Designing a nanobody against a Marinimicrobia DUF503 protein

The target is a DUF503 domain-containing protein from a Marinimicrobia bacterium, possibly one domain of it.

Target sequence: MAVGILHLELRLLSPRSLKEKRSILKPLKNYLQKTHGVSVAEVEHQDSWQLTGLEIALVSNDRSFLQTALSQLSRSLENKFPVMLSREQVELR

Starting nanobody: EVQLVESGGGLVQAGESLRLSCAASGSISNIKLMGWYRQPPGKQREGVAAIDSDDRTMYAESVKGRFAISKANAKNTVYLQMNSLRPEDTAVYYCKVLGRDGAYWGQGTQVTVSS

Predicted complex (target, then binder):
């Protein structure tokens, strides 16, 4: 049994307030949870309009699956939401 | 079928400038974002600059003040002016256009900055 964690930093286009940031992040988090079956939380940059730091977790007994599934999430987000990847790191525990 | 074609890459000396262009070969509905990404040798692809439909821009911290993104909406073209180039800017540069139906990516253009 392993836990995969994706540490993800995204830059956001367009928000002019924390309210606008939430309006971008809410559908983004829902997409991750519903489409990819992951847990997600904002853990950094909560006070920034232009940045968000997410931690994304997935549990499996297949380490290769965890690496593949988590490594593909940033591209999925950039293909669907108006965000730009700043940093990403996959960690298996 | 939409294709993105990058041009303007090449080999330059540190401190010099390059201008990248990326043109779409077809129509893209409801463009939300146009941008530039780069993949340095042996590293993951990273975002460089983006511009939205309201002409708001954002830049990676490492390029802020040196690079400028712009667009020509009538031509479906995005540009990246890269000034004061450094060896660490060496990478394959990709353009991206995010429309209603998803993202389109170019095939990449090599930029090499020698010291």
């Amino acid at each position: 049994m392993a836990v995969g964690i994706l540490h993800l930093e995204l830059r956001l286009l367009s928000p002019r307030s924390l309210k606008e940031k939430r309006s971008i992040l809410k559908p983004l988090k829902n997409y991750l949870q519903k489409t990819h079956g992951v847990s997600v939380a904002e853990v950094e940059h909560q006070d920034s309009w232009q940045l968000t730091g997410l931690e994304i977790a997935l549990v499996s007994n297949d380490r290769s699956f965890l690496q593949t599934a988590l490594s593909q999430l940033s591209r999925s987000l950039e293909n669907k939401f108006p965000v730009m990847l700043s940093r990403e790191q996959v960690e298996l525990r | 079928e939409v294709q993105l074609v990058e041009s303007g890459g090449g080999l330059v000396q540190a401190g010099e400038s390059l201008r990248l262009s990326c043109a779409a070969s077809g129509s893209i509905s409801n463009i939300k974002l146009m941008g530039w990404y780069r993949q340095p040798p042996g590293k993951q692809r990273e975002g460089v600059a983006a511009i939205d439909s309201d002409d708001r821009t954002m830049y990676a911290e490492s390029v802020k003040g040196r690079f400028a993104i712009s667009k020509a909406n009538a031509k479906n073209t995005v540009y990246l002016q890269m000034n004061s180039l450094r060896p660490e800017d060496t990478a394959v540069y990709y353009c991206k256009v995010l429309g209603r139906d998803g993202a389109y990516w170019g095939q990449g253009t090599q930029v090499t900055v020698s010291s």

Nothing here is measured: the structures are computed, and each outcome is inferred from a modelled interface. Numbering is sequential along each chain, with no antibody numbering scheme.

The starting design sits across two target loops and a helix. The binder's CDR2 meets the loop from Leu12 to Arg16, and its Met58 also reaches the target's strand residues Arg11 and Met84. The binder's Leu33, in CDR1, bridges target Leu13 and Pro82. CDR3 and the framework cover the target's helix end, from Glu78 to Lys80, and the following loop. Each candidate carries replacements in the binder and is compared with the parent, the best design so far.

1. Problem: With Ala50Leu/Asp52Val/Met58Asp/Gly102Tyr, how would the binder fare against the parent? Solution: Likely worse, and the parent stays. In the parent, Asp52 hydrogen-bonds to target Ser14, and Met58 lies against target Leu12, Leu13 and Met84. Valine cannot make that bond, and aspartate plausibly suits the greasy patch poorly, but the candidate has no reliable pose to confirm either explanation.

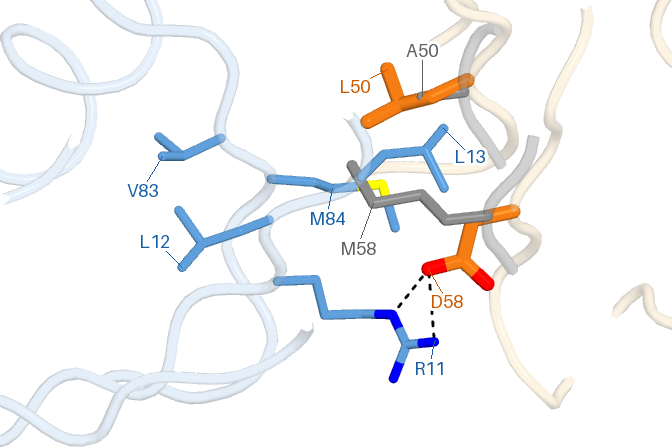
Met58Asp and Ala50Leu near target Arg11, Leu13 and Met84, with old side chains gray, new ones orange and target residues blue. In every panel, a dashed line is a polar contact in that particular model; the text counts only contacts that most of the models share.

2. Problem: Does Lys32Glu/Leu33Phe/Arg56Lys/Asp101Asn give a better, worse or equivalent binder? Solution: A worse one is predicted, so it is dropped. The parent's Lys32 and Asp101 have no steady contacts, whereas Leu33 touches both target loops and Arg56 bonds to the backbone of target Ser14. Changing the latter pair may matter more, although no dependable pose emerges.

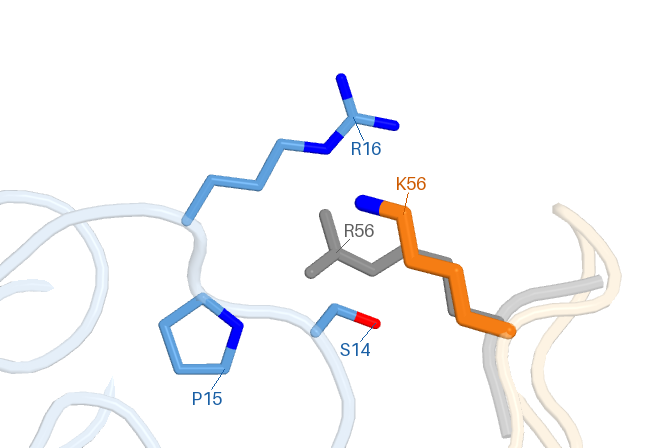
Arg56Lys beside target Ser14, Pro15 and Arg16.

3. Problem: Is Leu33Met/Met58Tyr/Ala103Val tolerated without loss of affinity? Solution: No, predicted affinity falls, and the parent is kept. All three positions touch the target, including the CDR3 residue Ala103 at target Asn79. The replacements keep hydrophobic character but change shape. The model cannot place this candidate confidently, so the cause is unresolved.

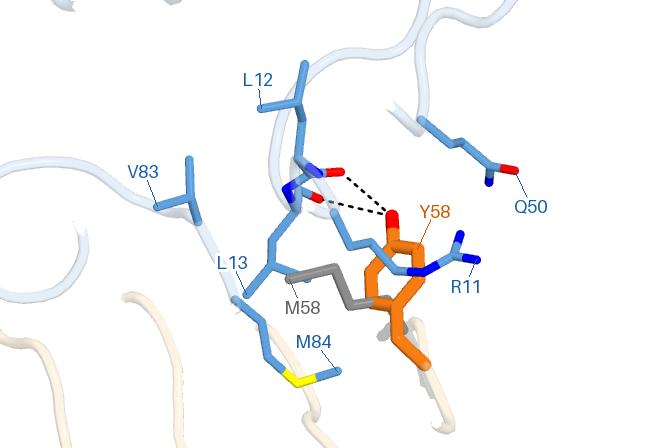
Met58Tyr among target Arg11, Leu13, Val83 and Met84.

4. Problem: How would Asp54Gln/Met58Tyr/Ala103Val compare with the parent? Solution: Likely far worse, and it is discarded. Again the pose is uncertain. The binder's Asp54 has no steady contact to lose, so suspicion falls on the pair shared with candidate 3, whose larger side chains may not fit this parent's interface.

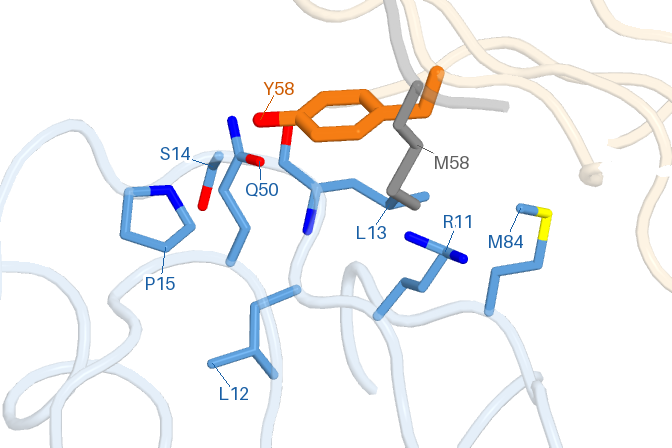
Met58Tyr with target Arg11, Leu13, Ser14 and Met84.

5. Problem: Is the Asp54Gln/Arg56Gln binder better, worse or equivalent? Solution: About equivalent in the model, so the parent stands. The binder's Arg56 bonds to the backbone of target Ser14 but sits near the like-charged target Arg16. Gln56 only grazes target Leu13 and Arg16, Gln54 brushes the same arginine, and the binder's Met58 leaves target Leu12. Relief of repulsion may offset the lost contacts.

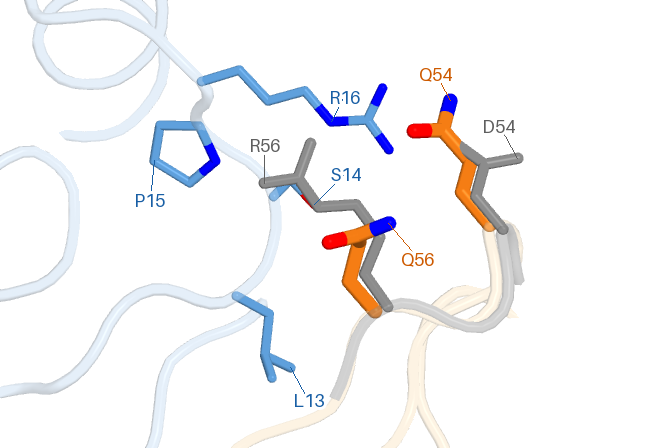
Arg56Gln and Asp54Gln along target Leu13, Ser14 and Arg16.

6. Problem: Can the binder take Ala50Tyr/Asp52Gln/Lys96Asn/Gly102Gln without losing affinity? Solution: No, a large loss is predicted, and the parent remains. The binder's Ala50 and Gly102 lie just against target Leu13 and Asn79, respectively, so added bulk might crowd them. Asparagine may also be too short to match the bond from the binder's Lys96 to the backbone of target Glu78. No trustworthy pose separates these possibilities.

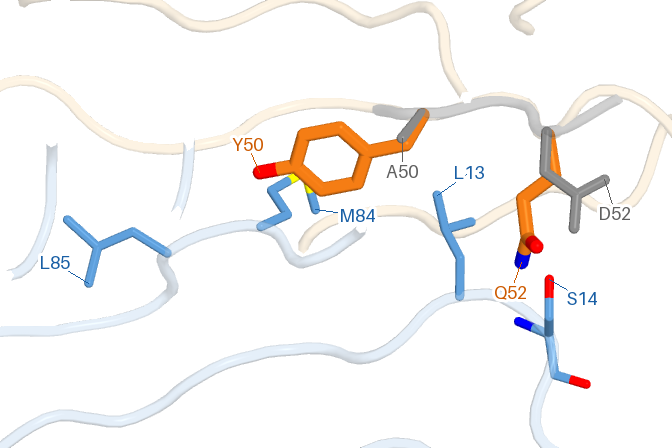
Asp52Gln and Ala50Tyr near target Leu13, Ser14 and Met84, with the candidate laid onto the parent's pose.

7. Problem: Were the binder to carry Leu33Met/Asp52Asn, how would it fare? Solution: Likely better, and it becomes the parent. Met33 keeps leucine's contacts with target Leu13 and Pro82. Asn52 still rests on target Leu13 but lacks the bond to target Ser14, and the binder's Met58 loses target Leu12. The contacts do not explain the gain, though a flexible methionine and a neutral neighbor may suit this nonpolar spot.

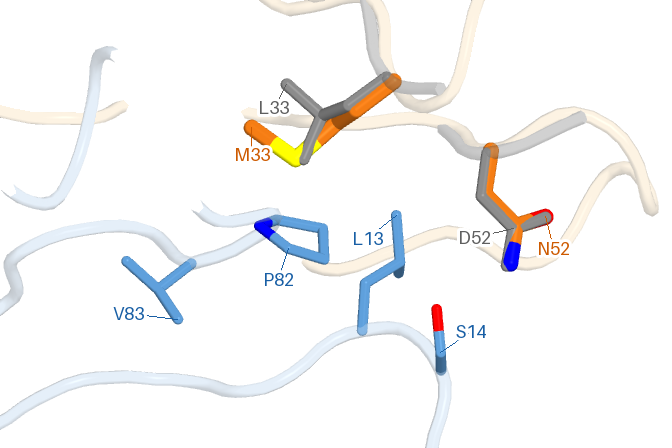
Leu33Met and Asp52Asn by target Leu13, Ser14 and Pro82.

8. Problem: Is Asn52Gly/Asp54Gln/Arg56Gln/Ala103Pro better, worse or equivalent? Solution: Predicted better, and all four replacements carry forward. Gln56 trades arginine's backbone bonds, and its repulsion with target Arg16, for packing against target Leu13 and Ser14. Gly52 barely reaches target Leu13, while Pro103 keeps target Asn79. The binder's Met58 gains target Val83 and its Glu61 forms a salt bridge with target Arg11, although its Leu98 and Trp105 lose contacts. The two glutamines made little difference in candidate 5, so the benefit seems to depend on the accompanying changes.

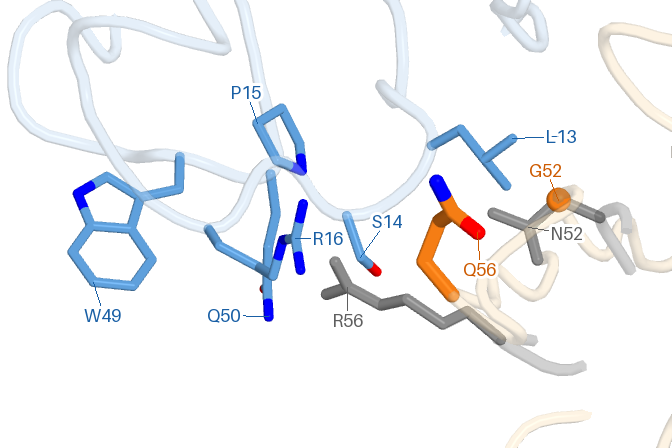
Arg56Gln and Asn52Gly beside target Leu13, Ser14 and Arg16.

9. Problem: Is affinity preserved with Lys32Arg/Gly52Ala/Thr57Ile? Solution: No, the model predicts a steep drop, and the parent holds. Arg32 keeps lysine's bond to the backbone of target Lys80 and adds target Pro82. Ala52 packs against target Leu13, while Ile57 makes no steady contact. The loss may arise elsewhere, since the binder's Tyr37 leaves target Glu78 and its Met58 leaves target Val83.

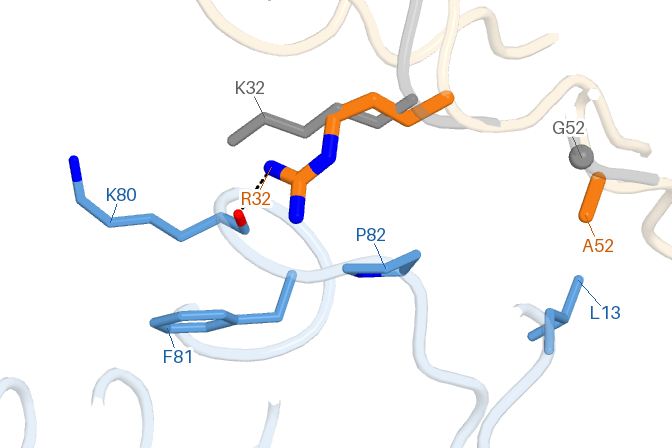
Lys32Arg and Gly52Ala near target Leu13, Lys80 and Pro82.

10. Problem: How would Lys32Glu/Gln54Ser/Gln56Asn fare relative to the parent? Solution: Likely far worse, so it is set aside. Ser54 and Asn56 gain hydrogen bonds to target Arg16 and Leu13, respectively, but Glu32 cannot donate lysine's bond to the backbone of target Lys80. The binder's Tyr37 again leaves target Glu78, and its Tyr59 loses a backbone bond to target Arg11. The local gains apparently fail to compensate.

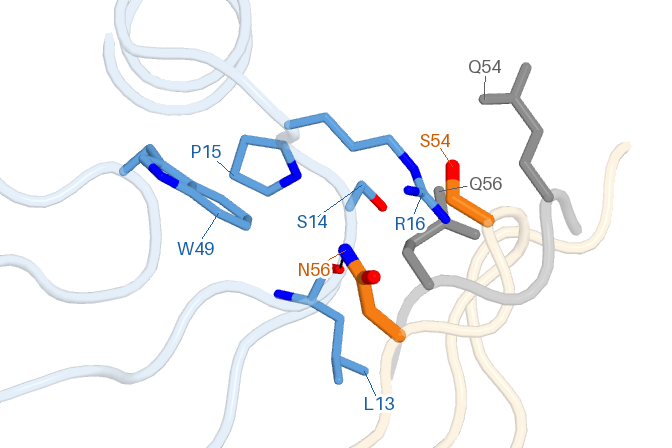
Gln56Asn and Gln54Ser along target Leu13, Ser14 and Arg16.

11. Problem: Does Met33Arg/Gly52Asn/Gln56Arg/Pro103Ala make the binder better, worse or equivalent? Solution: Much worse by prediction, with no convincing pose, and the parent is retained. Three replacements simply restore residues of candidate 7. That makes Arg33 the main suspect, since it puts a charge where methionine bridges the nonpolar target residues Leu13 and Pro82.

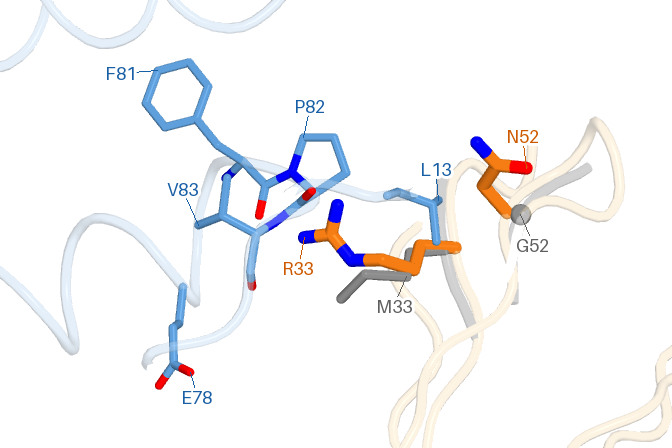
Met33Arg and Gly52Asn near target Leu13, Pro82 and Val83, with the candidate laid onto the parent's pose.

12. Problem: Is Met33Ile/Gly52Gln/Tyr59Leu tolerated? Solution: No, predicted affinity falls sharply, and the parent stays. Branched Ile33 and larger Gln52 both alter the surface facing target Leu13 and may crowd it. The parent's Tyr59 bonds to target Arg11 through its backbone, which leucine could in principle also do. Without a settled pose, blame cannot be assigned.

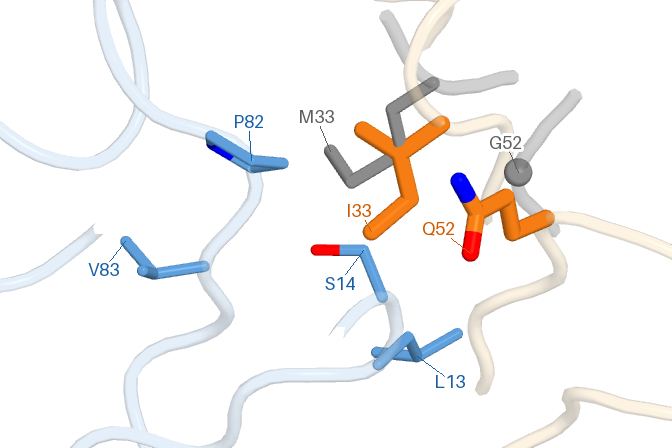
Met33Ile and Gly52Gln by target Leu13, Ser14 and Pro82.

13. Problem: How would a binder carrying Gly52Ser/Thr57Pro/Tyr59Ser/Lys96Pro fare? Solution: Likely far worse, and it is not kept. Pro96 removes the amine that bonds to the backbone of target Glu78. Both prolines could also distort the binder's backbone, with Pro57 close to the segment that bonds to target Arg11. These remain inferences, as no reliable pose is found.

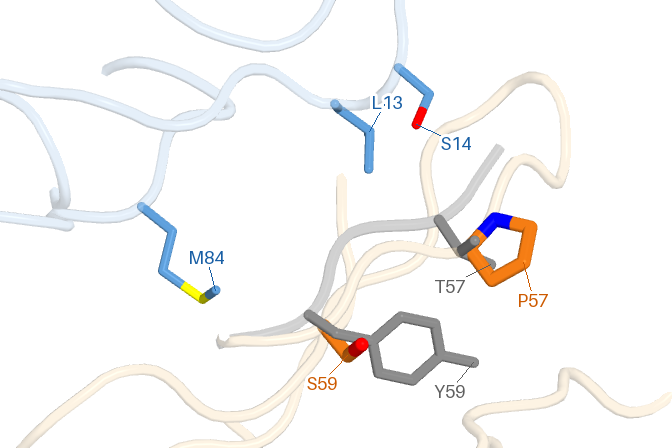
Tyr59Ser and Thr57Pro near target Leu13, Ser14 and Met84, with the candidate laid onto the parent's pose.

14. Problem: Is Met58Tyr/Leu98Ala/Pro103Val better, worse or equivalent? Solution: Predicted far better, and it becomes the parent. The pose shifts. Tyr58 lies across the target's strand residues Arg11, Met84 and Ser86, giving up methionine's loop contacts. Position 98 moves from target Phe81 to Pro82, and position 103 from target Asn79 to Lys80 and Phe81. The binder's Lys32 gains target Ser14 and Pro82, and its Met33 gains target Leu12, while its Tyr37 bond to target Glu78 and its Tyr59 and Glu61 bonds to target Arg11 disappear. Tyr58 and Val103 also appear in candidates 3 and 4, which fare poorly, so their value seems to depend on context, perhaps room made by Ala98 or Gly52.

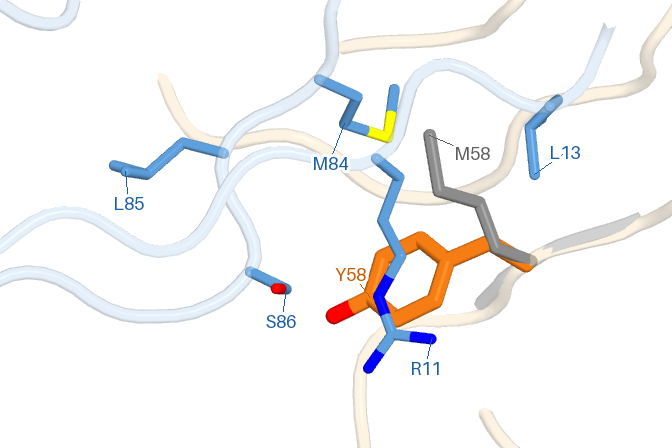
Met58Tyr against target Arg11, Met84 and Ser86, with the old binder laid onto the new pose.

15. Problem: Does affinity survive Gln54Glu/Tyr58Trp/Lys96Met? Solution: No, a large loss is expected, and the parent remains. Glu54 still touches target Arg16, and Trp58 keeps tyrosine's contacts while adding target Leu13. However, the parent's Lys96 bonds to the backbone of target Glu78, Phe81 and Val83, whereas Met96 merely grazes that valine. Losing this amine is the likeliest cause, though the binder's Lys32 and Ser53 also lose backbone bonds to target Ser14.

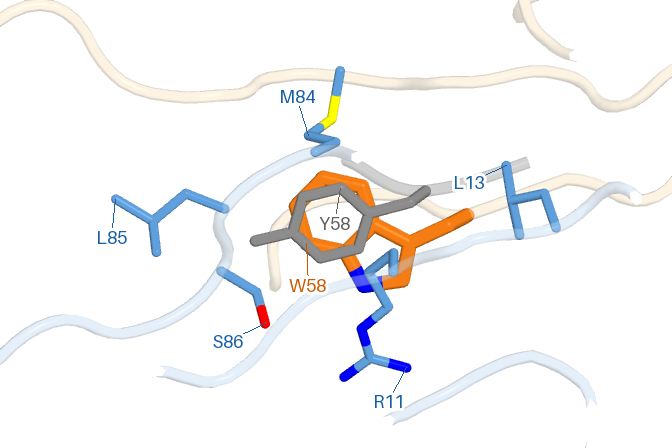
Tyr58Trp with target Arg11, Leu13, Met84 and Ser86.

16. Problem: How would Lys32Ala/Ser53Phe compare with the parent? Solution: Likely on par, so the parent is kept. Both binder positions still bond to target Ser14 through their backbones, which probably explains the tolerance. Ala32 retains target Pro82, Phe53 gives up serine's side-chain bond, and the binder's Met33 gains target Met84.

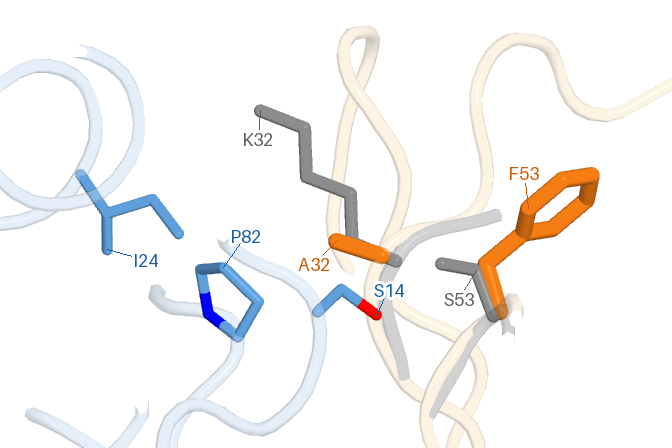
Lys32Ala and Ser53Phe near target Ser14, Ile24 and Pro82.

The best design is candidate 14, which carries Leu33Met/Asp52Gly/Asp54Gln/Arg56Gln/Met58Tyr/Leu98Ala/Ala103Val relative to the start. Its modelled interface is confident, and it is predicted to bind far better than the starting design.

Final nanobody: EVQLVESGGGLVQAGESLRLSCAASGSISNIKMMGWYRQPPGKQREGVAAIGSQDQTYYAESVKGRFAISKANAKNTVYLQMNSLRPEDTAVYYCKVAGRDGVYWGQGTQVTVSS

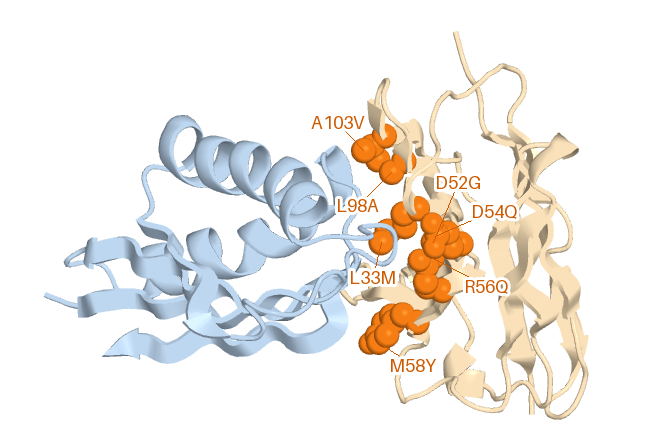
The final complex, with the target pale blue, the binder pale orange and side chains that differ from the start as orange spheres.

What does this target want? The predictions favor a flexible hydrophobic side chain at binder position 33, spanning target Leu12, Leu13, Pro82 and Val83, and a lysine at 96 bonding to the backbone of target Glu78, Phe81 and Val83. They favor Tyr58 across the target strands when combined with small, nonpolar Ala98 and Val103. Along the target's Leu13 to Arg16 loop, they favor a compact Gly52, neutral glutamines at 54 and 56, and backbone bonds from positions 32 and 53, where side chains matter less in the final pose. The framework residues Tyr37, Gln44, Arg45 and Trp105 cover the target helix.

The predictions argue against charge at binder positions 33 or 58, added bulk at 50 or 52, and replacing Lys96. Because every candidate combines replacements, these preferences apply most safely to the combinations and poses seen here.